The target was a DNA binding HTH domain-containing protein from Gammaproteobacteria.

Target sequence: MASPERQALLDALVRHRWQPGPAAQALGISRATLYRRVKQHGIEMPRAKREPACSSHGGNHGPAGSP

Starting binder: SSPEARFDRAIDIILEFIINAPLPKERERRHFDFFDRLQKDPDSVTVSEVRRVSRELIREVPPEDREEISRAFRFILRFIEQQQ

Predicted complex (target, then binder):
Amino acid sequence: MASPERQALLDALVRHRWQPGPAAQALGISRATLYRRVKQHGIEMPRAKREPACSSHGGNHGPAGSP
Amino acid sequence: SSPEARFDRAIDIILEFIINAPLPKERERRHFDFFDRLQKDPDSVTVSEVRRVSRELIREVPPEDREEISRAFRFILRFIEQQQ
């Protein structure tokens, strides 16, 4: 059960290669509003998705060891 | 690269951290509102506000990310000071 709002956010992010500036501009909102909506809808923002062509072995996903 | 682009990037770095941090909802909302205002109207944001937000956020930042976050805040401070 996906909300139309969540889908619109995801579509804009995917279309603009997860670049917050262009995605926010396409949606007519500010960057800060985009990030707030993304968090609100449970969308995960990848930090290192700008260069997927040559990923190194042993990617460390960081400090997600908390309960 | 232009100062405005570096300012936007500094804000993006911090916002990406905020969405992944376990912040209380009240503080998280305040930070989103703050960065929204900072981007729309930098003249309305004081150095004192930026330093307060920086101190609050740095406490939540893992040691390996602190240099990056601190640098982003330093850039924002310089940008604002140039507009006085």

Binding was never measured; all structures and outcomes described here were computed.

The first round made Glu28Gln + Phe35His + Gln39Arg in the binder's second helix. Glu28 had formed a salt bridge with the target's Lys39, Phe35 had grazed its Ala32, and Gln39 had rested on its Arg31. The predicted strength of binding shrank, and the starting design remained the incumbent, the best so far. No reliable pose emerged. Removing an acid and adding a base probably suited this positively charged surface poorly.

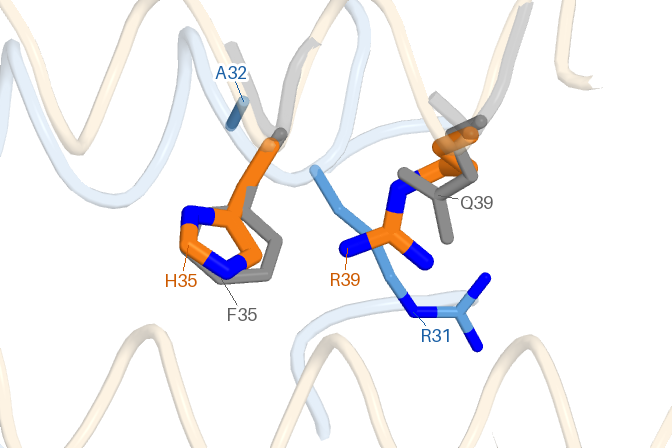
Gln39Arg and Phe35His, overlaid on the earlier pose near target Arg31 and Ala32, with old side chains gray, new ones orange and target residues blue. The close-ups each come from a single predicted structure, whose polar contacts are dashed; the text follows the consensus of the predictions, so the two can differ.

Round 2 made Ile19Ala in the first helix, where the isoleucine had packed on target Tyr35 and Met45 and shared a backbone hydrogen bond with target Lys39. Predicted affinity stayed about the same, and the edit was not kept. Alanine only brushed Tyr35 and Lys39, suggesting that isoleucine's packing had contributed little.

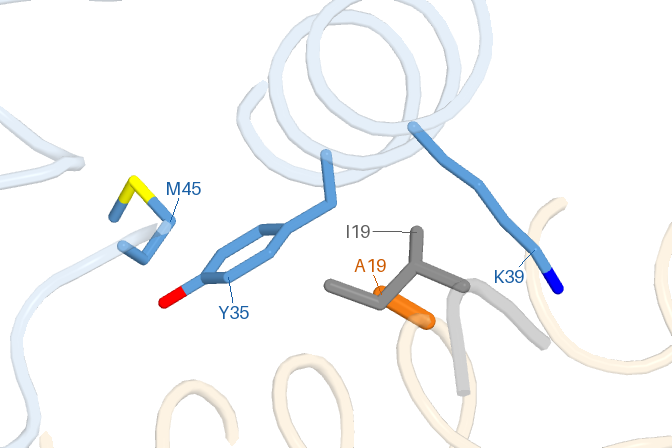
Ile19Ala beside target Tyr35, Lys39 and Met45.

Round 3 combined Asp12Ala + Asp36Phe. Asp12 had paired with the target's Arg31, while Asp36 had hydrogen-bonded to its Ser30 and touched its Ala32. The variant was a worse predicted binder than the incumbent. It could not be placed with confidence, perhaps because neither hydrophobic replacement could make the polar bonds of a carboxylate.

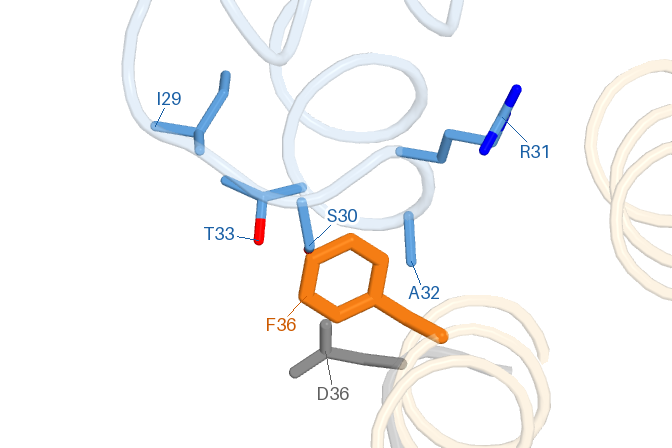
Asp36Phe, overlaid on the earlier pose near target Ser30, Ala32 and Thr33.

Round 4 tried Gln39Glu alone, at the residue lying against target Arg31. Modelled binding grew much stronger, and the variant became the incumbent. Glu39 packed on target Ser30 and Arg31 and hydrogen-bonded to the Arg31 backbone, while binder Asp36 lost its packing on target Ala32. Arg31 begins a helix, where exposed backbone NH groups and the arginine's own charge probably both welcomed a carboxylate.

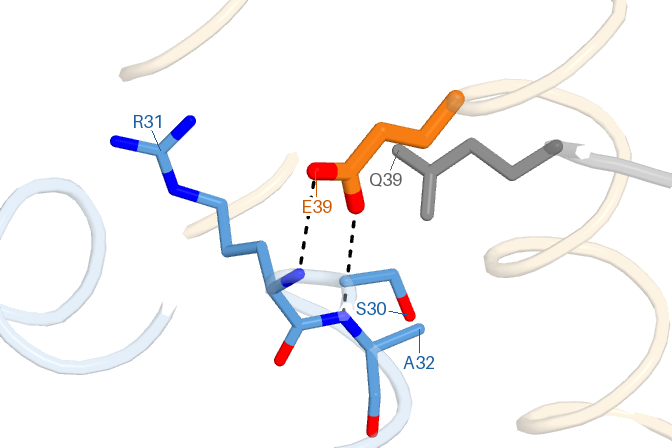
Gln39Glu beside target Ser30, Arg31 and Ala32.

Round 5 made Glu16Arg + Ile19Thr + Phe32Ala. All three old residues had touched the target's Tyr35, with Ile19 also reaching its Lys39 and Met45, and Phe32 its Arg36. Predicted affinity went down sharply, and no dependable pose was found. The edits probably stripped too much packing from around Tyr35, and the added positive charge may have compounded the loss.

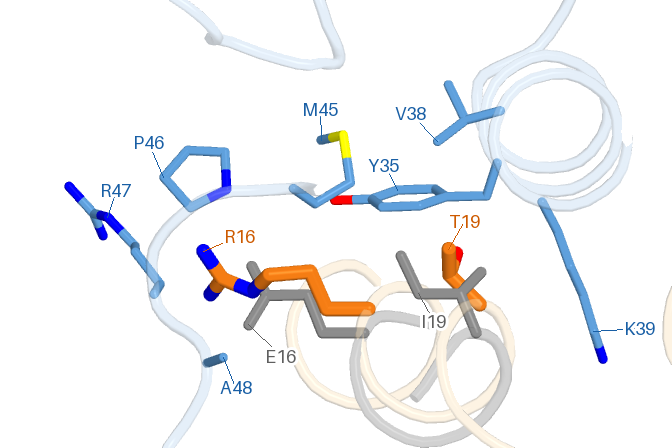
Ile19Thr and Glu16Arg near target Tyr35, Lys39, Met45 and Arg47.

Round 6 paired Glu39Ile + Glu68Asp. Glu39 had held the backbone of target Arg31, and Glu68, in the fourth helix, had made no steady contact. The variant was predicted to bind far worse than the incumbent. Ile39 packed on target Arg31 and Ala32 without the hydrogen bond, and Asp68 had no lasting contact either. Despite new backbone bonds to target Lys39 elsewhere, losing the carboxylate at 39 was the likelier cause.

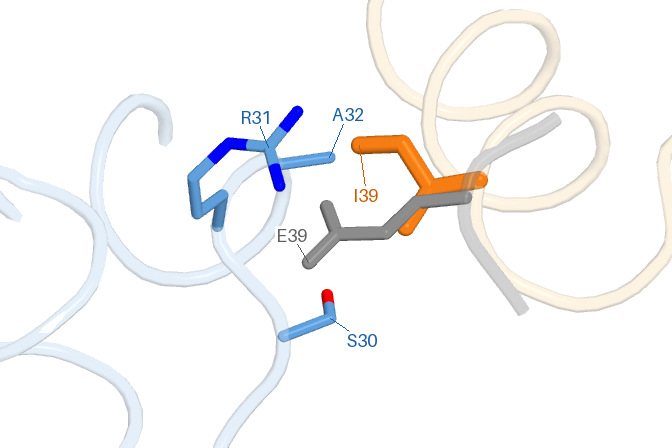
Glu39Ile beside target Ser30, Arg31 and Ala32.

Round 7 made Asp12Asn + Asp36Lys. In the incumbent, Asp12 bridged to the target's Arg31 and hydrogen-bonded to its Tyr35, and Asp36 bonded to its Ser30 and Thr33. The computed strength of binding shrank greatly, leaving the pose uncertain. Neutralizing one acid and reversing the other presumably weakened the attraction to the basic target.

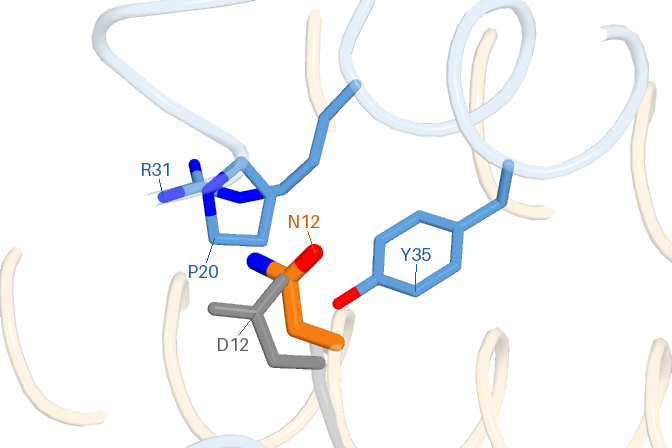
Asp12Asn, overlaid on the earlier pose near target Pro20, Arg31 and Tyr35.

Round 8 tested Asp8Gln, at another first-helix acid salt-bridged to target Arg31. Predicted affinity held about level, and the incumbent stayed. Gln8 still packed on Arg31 and hydrogen-bonded to it, so a neutral polar partner apparently sufficed with Asp12 and Glu39 nearby.

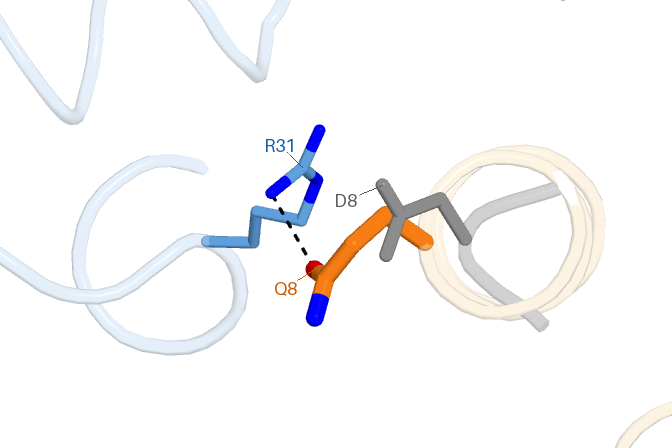
Asp8Gln beside target Arg31.

Round 9 combined Asp12Glu + Ile13Ala. Asp12 had linked target Arg31 and Tyr35, whereas Ile13 had no steady target contact. The variant was modelled as a worse binder than the incumbent. Glu12 kept the salt bridge and touched target Pro20 but lost the bond to Tyr35, and Ala13 engaged nothing. The longer acid may have fitted less well, though the alanine's part could not be separated.

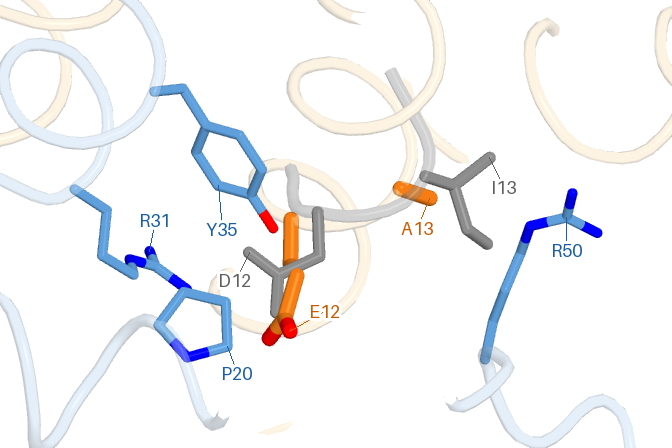
Asp12Glu and Ile13Ala near target Pro20, Arg31, Tyr35 and Arg50.

Round 10 made Phe32Lys, replacing the second-helix ring that lay on target Tyr35 and Arg36. The expected strength of binding shrank sharply, and no convincing pose remained. Lysine offered no flat surface for packing and probably repelled Arg36.

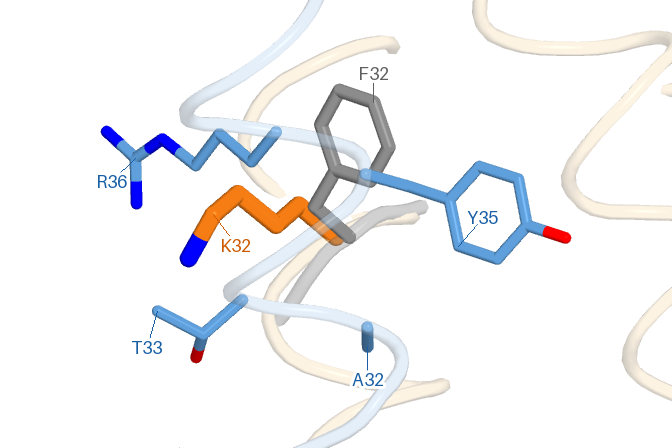
Phe32Lys, overlaid on the earlier pose near target Tyr35 and Arg36.

Round 11 tried Ile13Phe, at a position without a stable hold on the target. Predicted affinity was essentially unchanged, and the edit was not adopted. The ring found no steady partner either, which likely explained the indifference.

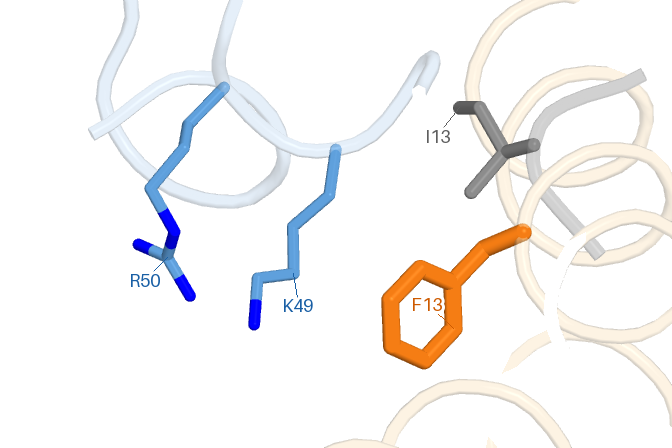
Ile13Phe near target Lys49 and Arg50.

Round 12 made Glu39Arg, at the acid nestled against target Ser30 and Arg31. The variant was a far worse predicted binder than the incumbent and had no trustworthy pose. Arginine could not accept the backbone hydrogen bond and would have faced a like charge, supporting the reading that this site preferred an acid.

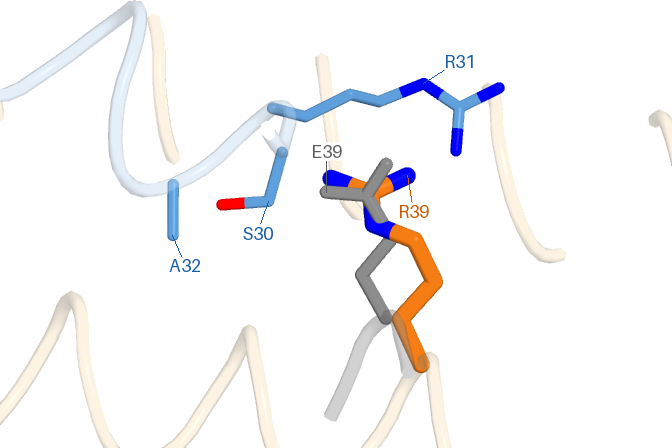
Glu39Arg near target Ser30, Arg31 and Ala32.

Round 13 tested Phe32Trp, again at the ring covering target Tyr35 and Arg36. The modelled strength of binding shrank. Tryptophan packed on the same two residues, so the contacts did not explain the loss; the larger ring may have fitted less snugly.

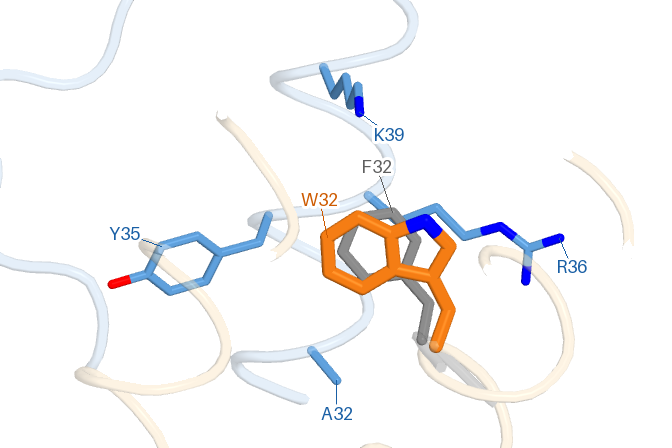
Phe32Trp beside target Tyr35 and Arg36.

Round 14 made Ile13Thr + Glu16Tyr + Ile19Met along the first helix. Ile13 had lacked a steady partner, Glu16 had touched the target's Tyr35, and Ile19 its Tyr35, Lys39 and Met45. Predicted affinity went up, and all three edits entered the incumbent. Tyr16 packed on target Pro46 and Arg47, Met19 added target Val38 to the isoleucine's contacts, and Thr13 remained unengaged. Broader packing against the target's helix and following loop plausibly helped, but no edit could be credited alone.

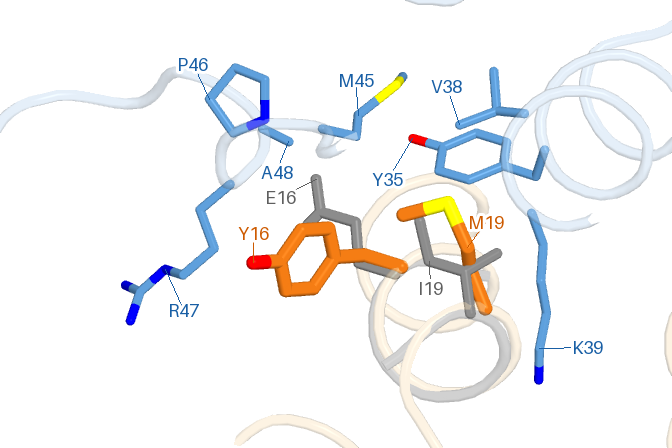
Ile19Met and Glu16Tyr beside target Tyr35, Val38, Met45, Pro46 and Arg47.

Round 15 tried Glu28Tyr, at the acid paired with target Lys39. The variant was predicted to bind about as well as the incumbent and was not kept. Tyr28 packed on Lys39 without a salt bridge, and binder Asp33 lost its bridge to target Arg36. New hydrogen bonds from binder Tyr16 and Glu39 to the target backbone may have compensated.

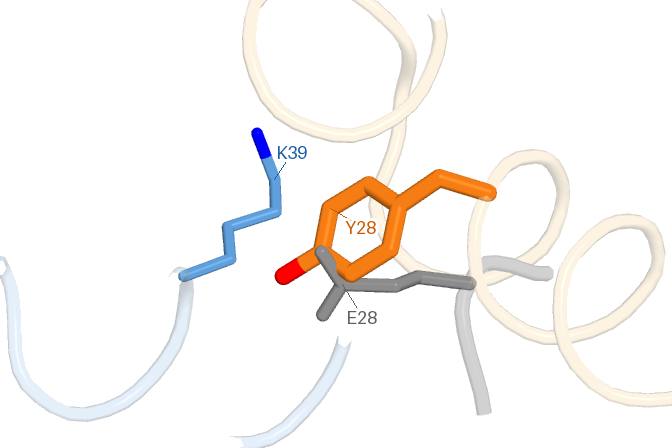
Glu28Tyr beside target Lys39.

Round 16 combined Phe17Trp + Phe35Met. Phe17, in the first helix, had no steady target contact, and Phe35, in the second, only skimmed target Ala32. The computed strength of binding grew, and both edits were carried forward. Trp17 just reached target Arg47, Met35 still skimmed Ala32, and binder Met19 lost its packing on target Tyr35. These contacts did not account for the gain.

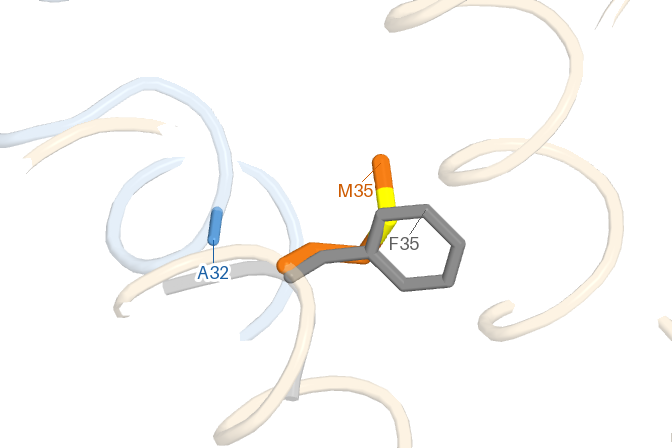
Phe35Met near target Ala32, with the old binder overlaid on the new pose.

Round 17 made Tyr16Glu + Ser70Ala + Arg74Ala. Tyr16 had lain on target Pro46 and Arg47, while the two fourth-helix residues had no lasting target contacts. Predicted affinity went down steeply. The pose shifted, Glu16 touched target Tyr35 instead, and binder Asp65 lost its salt bridge to Arg47. Losing tyrosine's hold on the loop was the likeliest reason, although the alanines could have acted indirectly.

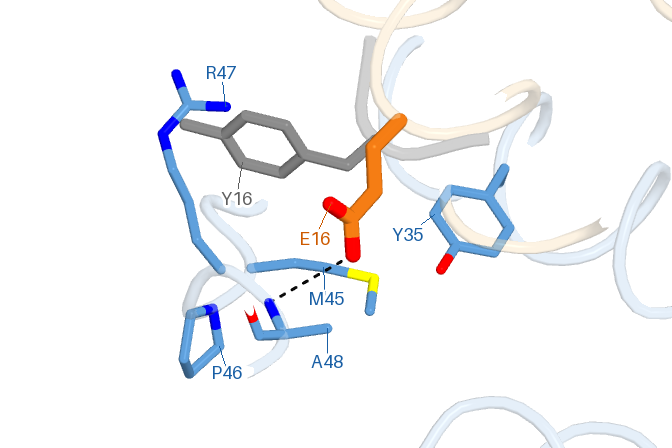
Tyr16Glu near target Tyr35, Pro46 and Arg47.

The best design was that of round 16, carrying Ile13Thr + Glu16Tyr + Phe17Trp + Ile19Met + Phe35Met + Gln39Glu. It had a confidently modelled interface and was predicted to bind far better than the start.

Final binder: SSPEARFDRAIDTILYWIMNAPLPKERERRHFDFMDRLEKDPDSVTVSEVRRVSRELIREVPPEDREEISRAFRFILRFIEQQQ

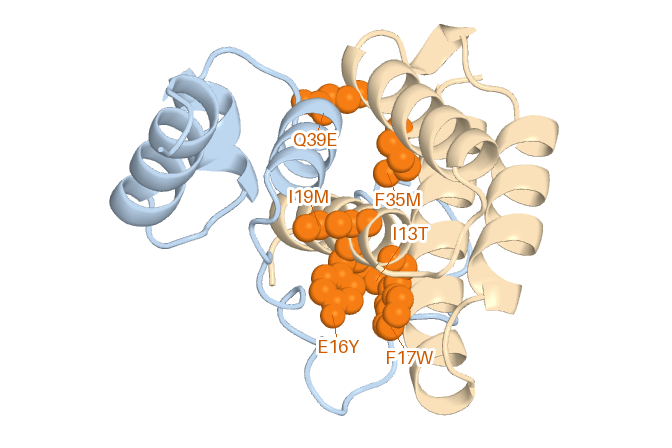
The final complex, with the target pale blue, the binder pale orange and side chains that differ from the start as orange spheres.

Overall, the predictions favored acids surrounding a patch of aromatic and hydrophobic packing. The clearest preference was for glutamate at binder position 39, against the target's Ser30 and Arg31. Binder Asp12, linking target Arg31 and Tyr35, and Asp36, bonding to target Ser30, also appeared worth keeping, though neither was edited alone. Binder positions 8 and 28 tolerated neutral replacements that maintained contact. Untested salt bridges from binder Asp33 to target Arg36, Asp65 and Glu68 to target Arg47, and Arg9 to target Glu51 extended the final interface.

For packing, the predictions favored phenylalanine over lysine or tryptophan at binder position 32, on target Tyr35 and Arg36, with the unedited binder Leu15 also on Tyr35. Binder Tyr16 on target Pro46 and Arg47, and Met19 on target Val38 and Met45, were favored as part of a joint change. The predictions argued against removing several packing side chains or acids at once, and especially against placing positive charge opposite the target's Arg31 or Arg36.